The target is an Activator of Hsp90 ATPase homologue 1/2-like C-terminal domain-containing protein from Staphylococcus massiliensis, possibly just one domain of it. The binding site spans strands, loops and a little helix, where glutamates surround isoleucine and tyrosine side chains.

Target sequence: MENITAMKINKDVETVFQSIVQPERIKNFWFSNSSDLWEEGKTVELTYEEYDAKVEIEVKEMIYYEYINYVWEGRNVFMEFKQDGDGTLLTVRETGFEIDSPTAVQEMIGNKEGWVYMLSCLKAYLEGDLNLRAALR

Starting nanobody: QVQLVESGGGLVQAGGSLRLSCAASGSVSDILEMGWYRQAPGKQRELVAAINRRDIIKYADSVKGRFTISRDNAKNTVYLQMNSLKPGDTAVYYCNLFIRRDGEIYKYWGQGTQVTVSS

Folding the sequences together gives this model.
Amino acid sequence: MENITAMKINKDVETVFQSIVQPERIKNFWFSNSSDLWEEGKTVELTYEEYDAKVEIEVKEMIYYEYINYVWEGRNVFMEFKQDGDGTLLTVRETGFEIDSPTAVQEMIGNKEGWVYMLSCLKAYLEGDLNLRAALR
Amino acid sequence: QVQLVESGGGLVQAGGSLRLSCAASGSVSDILEMGWYRQAPGKQRELVAAINRRDIIKYADSVKGRFTISRDNAKNTVYLQMNSLKPGDTAVYYCNLFIRRDGEIYKYWGQGTQVTVSS
């Protein structure tokens, strides 16, 4: 089973992609700190100040301005950046949900809320220079 | 329906040069990236160099300044010029191709070509 979330963002693919991978950009909509530029083969430490939490991701594959695959808490996440007119269709695909797991649906619902929130923050940041990330708990 | 044909491997002395080529054929109209990976015995396959359709290039740190990747778009072919070869570059070199088809990304590998660098 896969958890798929998408958002149309009215900026070009280069801009949307760079917002994910650059520490100075990502802090405006998602993680409060990213220890490094995201690059293929790197492990990056991400900080969520709202939850006083640190996590690590391993960037498995990257095709600049097209695609990122990384591992987060044992799950593969795939981000696809597709040109859509003057904008970008950003699709996030999260894998590793067992069809017969008693918690899978609840986990998918919770994670999808997080993805919709992050993508909405990204859209507001890029299209309106608005920071929606402000502490929602 | 996608075929990758590699050539250019062989035996060379340390300090020497080799040029690898890989031609993609078949249903290859939406190529995202072509490149080279290598695998030495008992080791994991690792990136060597890749070039995407926007001409953005990646190199492994171990080959920067010695290897040069290029491509010929008309021939769907990628080249790897390997200079100043070291015994540690000995490996099977695999051509790699990413394409987008029907909204999905597919990855293809060549059969590999042996590069052996003698001291």

Numbering runs sequentially along each chain, without an antibody scheme. Every structure and outcome here comes from computer prediction, with nothing measured at the bench. Each mutant alters the reference, the best nanobody so far, and is compared with it.

## Mutant 1: positions 103 and 105

What happens with histidine in place of Gly103 and leucine in place of Ile105?

Prediction: The modelled interaction gets weaker. In the starting CDR3, Gly103 grazes the target's Glu80 and Ile105 rests against its Tyr67. The mutant cannot be placed reliably, so its contacts offer no explanation.

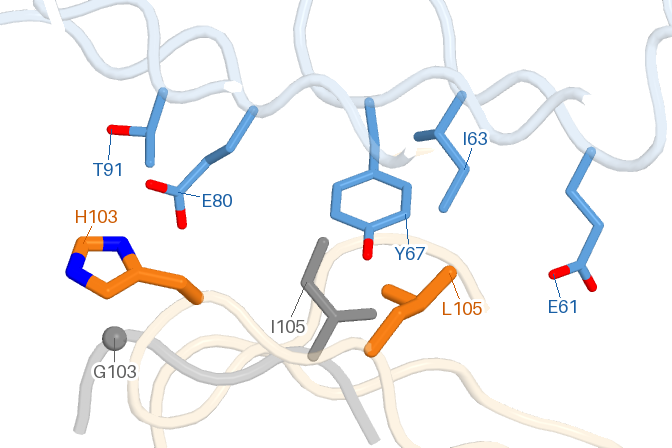
His103 and Leu105 near the target's Tyr67 and Glu80, with old side chains gray, new ones orange and target residues blue. Here and below, any dashes link polar atoms that lie close in one sampled model; only those that persist from model to model count as bonds in the text.

## Mutant 2: position 100

What about glutamate in place of Arg100?

Prediction: Predicted affinity holds about level, and the reference stays. Arginine forms salt bridges with the target's Glu66 and Glu80, while glutamate pairs with its Lys82. Either charge finds a partner, which may explain the tie.

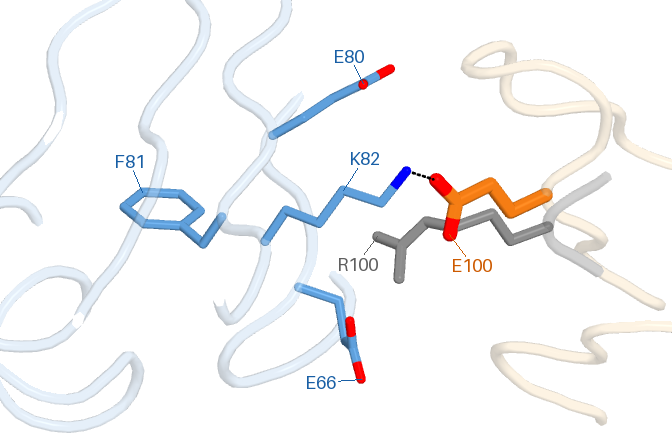
Glu100 with the target's Glu66, Glu80 and Lys82.

## Mutant 3: positions 33 and 98

How does the nanobody fare with glutamine in place of Glu33 and tyrosine in place of Phe98?

Prediction: The pair is predicted to strengthen binding and becomes the reference. In CDR1, Gln33 keeps glutamate's contact with the target's Ile63 and adds hydrogen bonds to the backbone of Met62 and Tyr64. Its amide can donate hydrogen bonds, which a carboxylate cannot. In CDR3, Tyr98 still lies against the target's Glu61 and Ile63, and now hydrogen-bonds to Glu40. Either replacement could account for the gain.

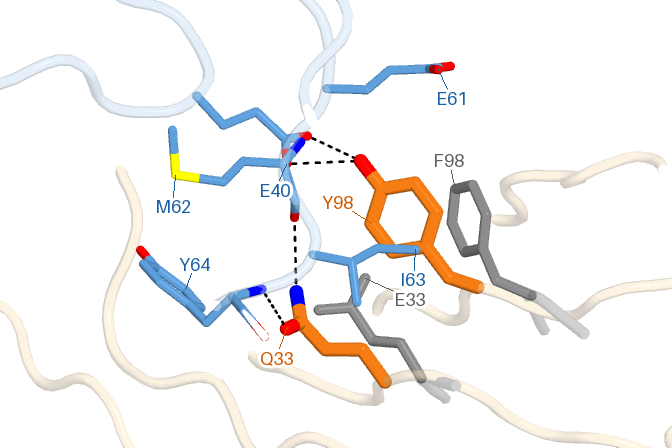
Gln33 and Tyr98 with the target's Glu40 and Glu61 through Tyr64.

## Mutant 4: positions 33 and 53

What follows from arginine in place of Gln33 and tyrosine in place of Arg53?

Prediction: Predicted affinity falls sharply. Gln33's backbone bonding and the salt bridge from Arg53, in CDR2, to the target's Glu66 are both at stake, but no dependable structure emerges to show which matters.

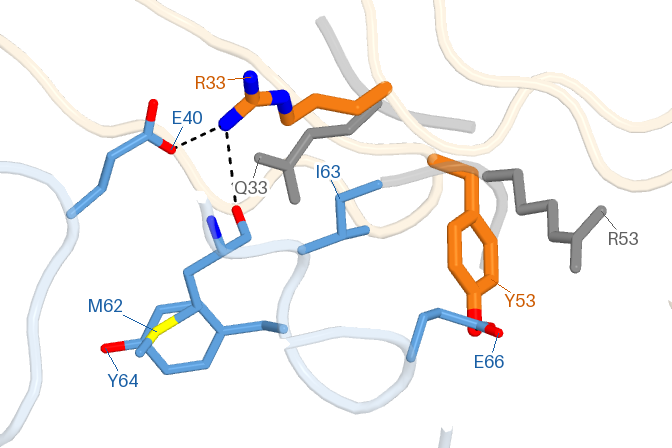
Arg33 and Tyr53 near the target's Met62, Tyr64 and Glu66.

## Mutant 5: positions 56 and 98

And tyrosine in place of Ile56, with arginine in place of Tyr98?

Prediction: The modelled interaction is essentially unchanged, so neither is kept. Tyr56 extends isoleucine's contact with the target's Tyr65 to Tyr64. Arg98 forms a salt bridge with the target's Glu40 and retains Ile63, but gives up Glu61, and the nanobody's Tyr37 loses its hydrogen bond to Glu40. Gains and losses may cancel.

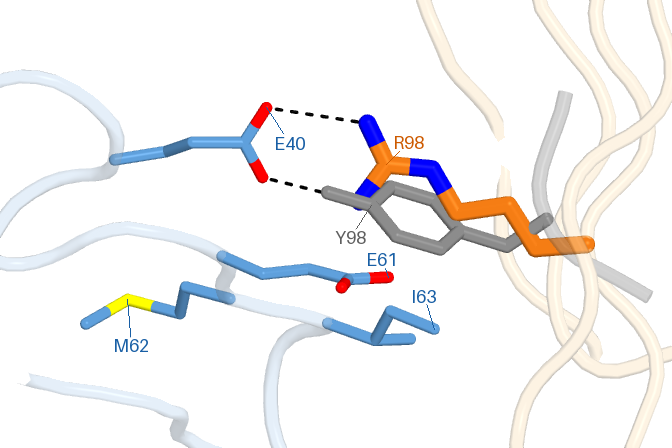
Arg98 with the target's Glu40, Glu61 and Ile63.

## Mutant 6: positions 33 and 52

What comes of lysine in place of Gln33 and aspartate in place of Asn52?

Prediction: This mutant is inferior by the score. Lys33 gains a salt bridge with the target's Glu40 and still bonds to the Met62 backbone. However, both positions lose their hydrogen bonds to the target's Tyr64 backbone, and Asp52 only brushes the surface. Those bonds may be worth more than a new charge pair.

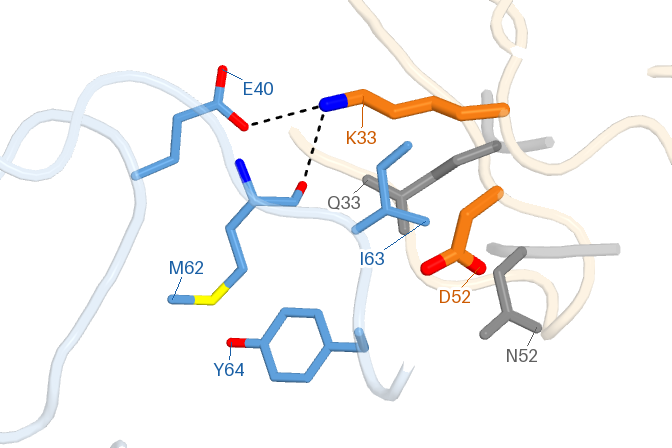
Lys33 and Asp52 with the target's Glu40, Met62 and Tyr64.

## Mutant 7: positions 33 and 56

What if glutamate returns in place of Gln33, with phenylalanine in place of Ile56?

Prediction: Together they are predicted to weaken binding, and the binding geometry is uncertain. Losing the amide that bonds to the target's backbone is a plausible cause, though a ring at 56, beside the target's Tyr65, may contribute.

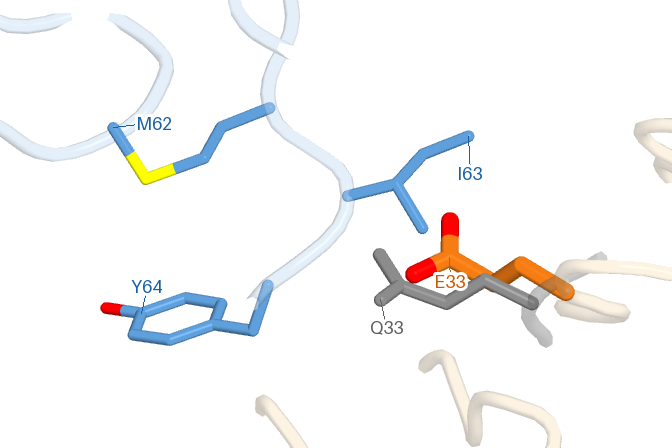
Glu33 near the target's Met62, Ile63 and Tyr64.

## Mutant 8: positions 33 and 58

How about leucine in place of Gln33 and phenylalanine in place of Lys58?

Prediction: The modelled interaction gets much weaker, with no trustworthy arrangement. Leucine's side chain cannot make glutamine's hydrogen bonds. Lys58, in CDR2, only skims the target's Leu37, Glu39 and Tyr64 in the reference, and how a ring fits there is unresolved.

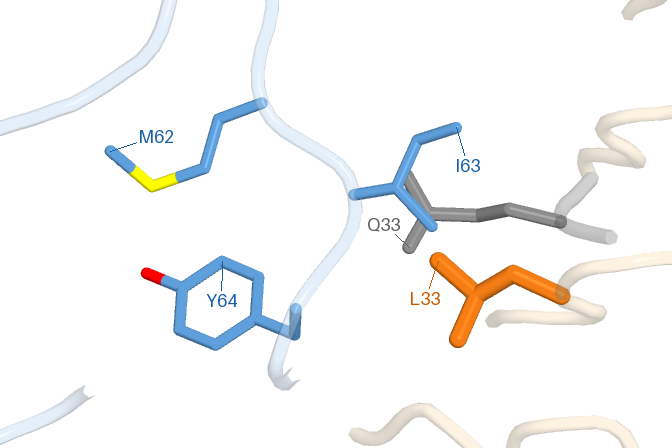
Leu33 near the target's Met62, Ile63 and Tyr64.

## Mutant 9: positions 33 and 53

What is the effect of valine in place of Gln33 and lysine in place of Arg53?

Prediction: Predicted affinity drops steeply, and the placement is unreliable. Lysine preserves the positive charge facing the target's Glu66, while valine is short and nonpolar. That casts suspicion on position 33 without isolating it.

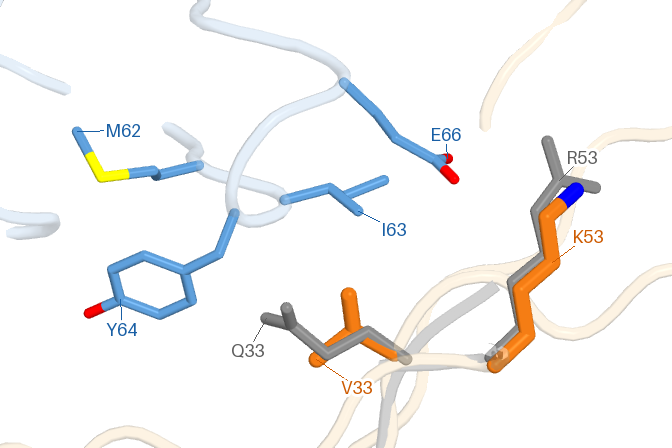
Val33 and Lys53 laid onto the reference's pose, near the target's Ile63 and Glu66.

## Mutant 10: positions 53 and 105

What do tyrosine in place of Arg53 and tryptophan in place of Ile105 do?

Prediction: The result is far inferior by the score. Tyrosine cannot form a salt bridge with the target's Glu66, and tryptophan may be too bulky where Ile105 meets the target's Ile63 and Tyr67. Without a credible complex, both explanations are guesses.

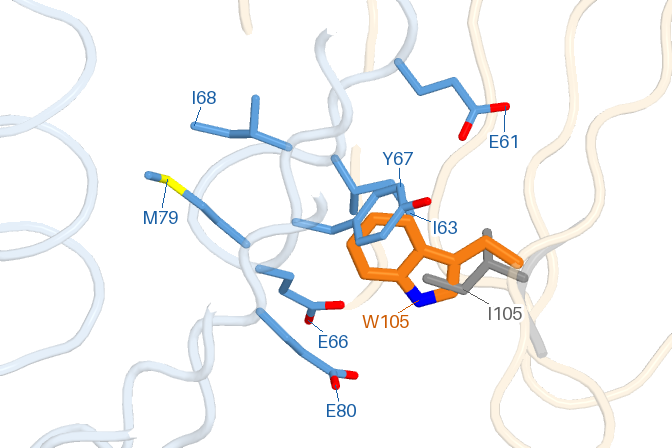
Trp105 laid onto the reference's pose, near the target's Ile63 and Tyr67.

## Mutant 11: positions 53 and 100

What happens with aspartate in place of Arg53 and lysine in place of Arg100?

Prediction: Predicted affinity falls. The arginines pair with the target's Glu66 and Glu80, respectively. One charge is reversed and the other sits on a shorter side chain, but the structure is too uncertain to apportion the loss.

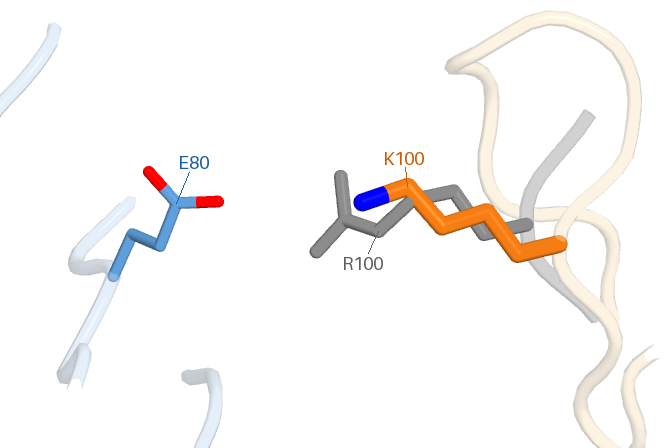
Lys100 near the target's Glu80.

## Mutant 12: positions 58 and 107

What about aspartate in place of Lys58 and arginine in place of Lys107?

Prediction: These are predicted to weaken binding greatly, leaving the docking in doubt. Aspartate might be repelled by the target's Glu39, or arginine might disturb the salt bridge that Lys107, in CDR3, makes with the target's Glu40.

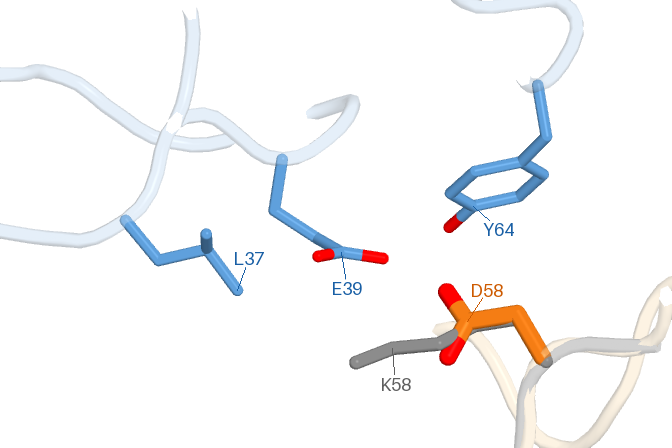
Asp58 laid onto the reference's pose, near the target's Leu37, Glu39 and Tyr64.

## Mutant 13: positions 33 and 98

What follows from tryptophan in place of Gln33 and asparagine in place of Tyr98?

Prediction: The modelled interaction weakens drastically, and no convincing complex forms. Both original residues combine hydrogen bonding with contact on the target's Ile63. A large ring at 33 and a short amide at 98 probably make poor substitutes together.

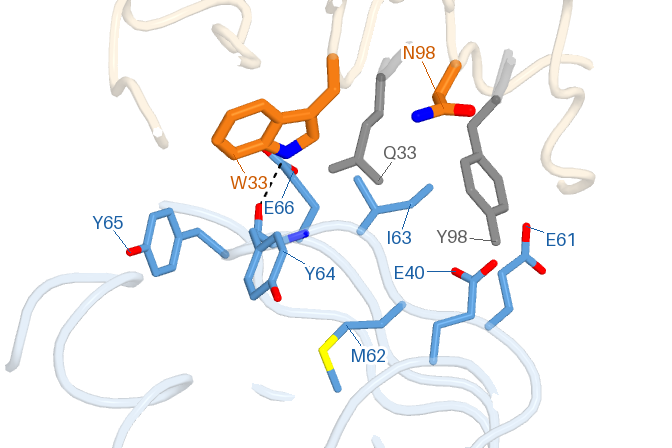
Trp33 and Asn98 near the target's Glu40 and Glu61 through Glu66.

## Mutant 14: positions 53 and 58

How does aspartate in place of Arg53 fare with alanine in place of Lys58?

Prediction: Predicted affinity rises, and both replacements enter the reference. Ala58 sits against the target's Tyr64, which lysine only skimmed, and the nanobody's Leu47 and Ala50 join it. Tyr98 gains a hydrogen bond to the target's Met62 backbone.

Meanwhile, Asp53 trades a salt bridge for a like charge beside the target's Glu66, and Arg100 loses its bridge to the target's Glu80. Closer seating around Tyr64 may outweigh these costs, though neither replacement is tested alone.

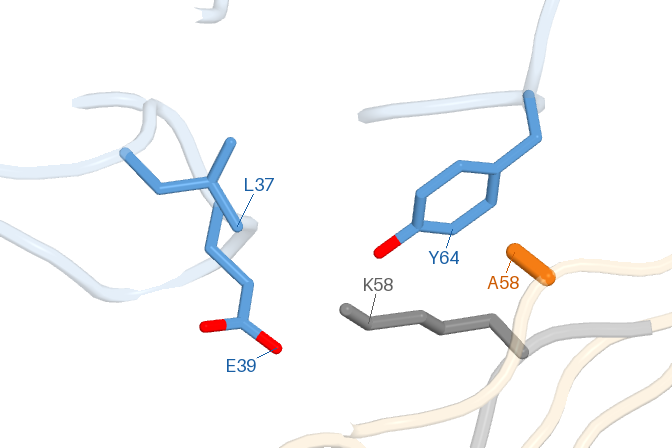
Ala58 with the target's Leu37, Glu39 and Tyr64.

## Mutant 15: positions 50 and 98

What comes of threonine in place of Ala50 and leucine in place of Tyr98?

Prediction: Predicted affinity plunges, and the mutant's position is uncertain. Threonine may crowd the target's Tyr64, which Ala50 touches. Leucine lacks both the ring lying against the target's Glu61 and Ile63 and a hydroxyl for hydrogen bonding.

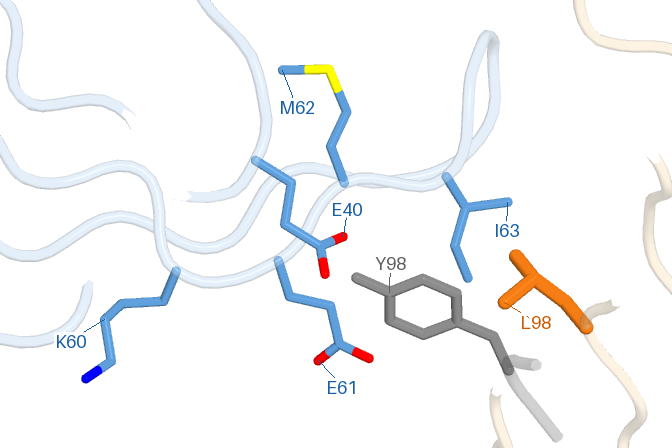
Leu98 near the target's Glu40 and Lys60 through Ile63.

## Mutant 16: position 56

What does leucine in place of Ile56 do?

Prediction: The modelled interaction gets much stronger, making this the reference. Leu56 keeps the contact with the target's Tyr65 and also reaches its Glu14, while the nanobody's Ile57 backbone gains a hydrogen bond to Tyr65. The two side chains are isomers, so shape is the likely cause: branching farther from the backbone may let CDR2 settle closer.

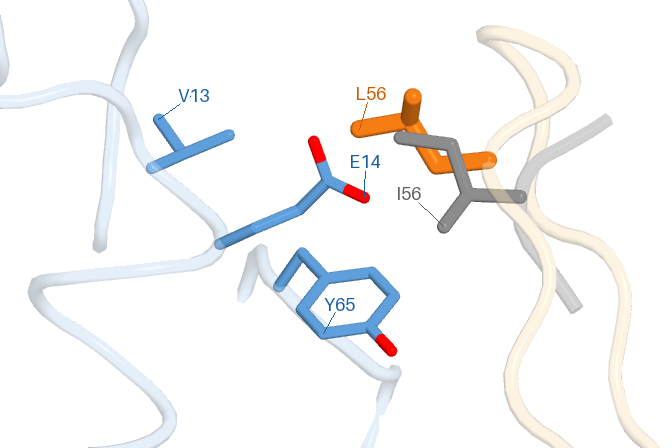
Leu56 with the target's Val13, Glu14 and Tyr65.

## Mutant 17: position 33

And asparagine in place of Gln33?

Prediction: This replacement is predicted to weaken binding severely. Asn33 still touches the target's Ile63 but loses the hydrogen bonds to the Met62 and Tyr64 backbone, apparently because it is one carbon too short. The nanobody's Asn52, Leu56 and Trp109 also lose their packing against the target's Glu66, Glu14 and Glu40, respectively, despite a new hydrogen bond from Arg54 to the target's Gln83.

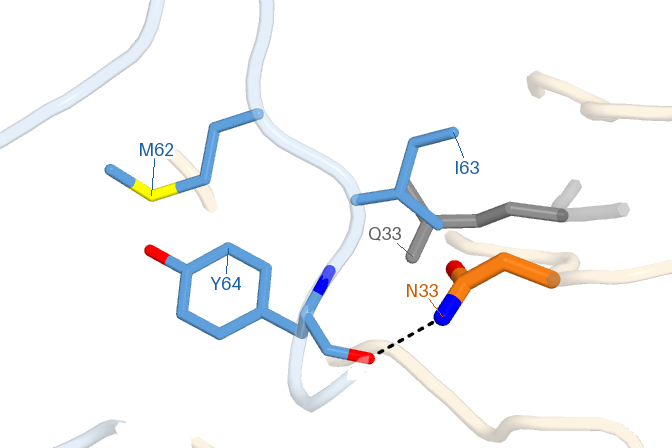
Asn33 with the target's Met62, Ile63 and Tyr64.

## What this target wants

The best design is mutant 16, carrying Gln33, Asp53, Leu56, Ala58 and Tyr98. Its interface is modelled with confidence, and its predicted binding is far stronger than the starting nanobody's.

Final sequence: QVQLVESGGGLVQAGGSLRLSCAASGSVSDILQMGWYRQAPGKQRELVAAINDRDLIAYADSVKGRFTISRDNAKNTVYLQMNSLKPGDTAVYYCNLYIRRDGEIYKYWGQGTQVTVSS

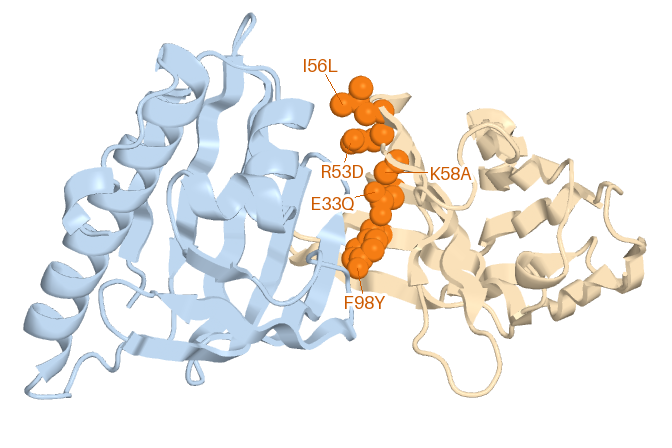
The final complex, with the target pale blue, the nanobody pale orange and side chains that differ from the start as orange spheres.

The predictions favor a binder built around the target's Glu61 through Tyr67. The clearest preferences, each isolated by a single replacement, are for glutamine at 33, long enough to reach the target's backbone, and leucine at 56, against the target's Tyr65 and Glu14.

Evidence from paired replacements also favors tyrosine at 98, combining packing with hydrogen bonds, and Asn52, bonding to the target's Tyr64 backbone. Small alanines at 50 and 58 appear to suit the Tyr64 side chain. Ile105 covers the target's Ile63 and Tyr67, and Lys107 pairs with its Glu40.

The modelled results argue against shortening Gln33 and, less directly, against other replacements there, leucine or asparagine at 98, and tryptophan at 105. They also caution against simply adding positive charge to match the glutamates. Position 100 tolerates a reversal and the best design carries aspartate at 53, suggesting that close fit and backbone hydrogen bonds matter more here than salt bridges.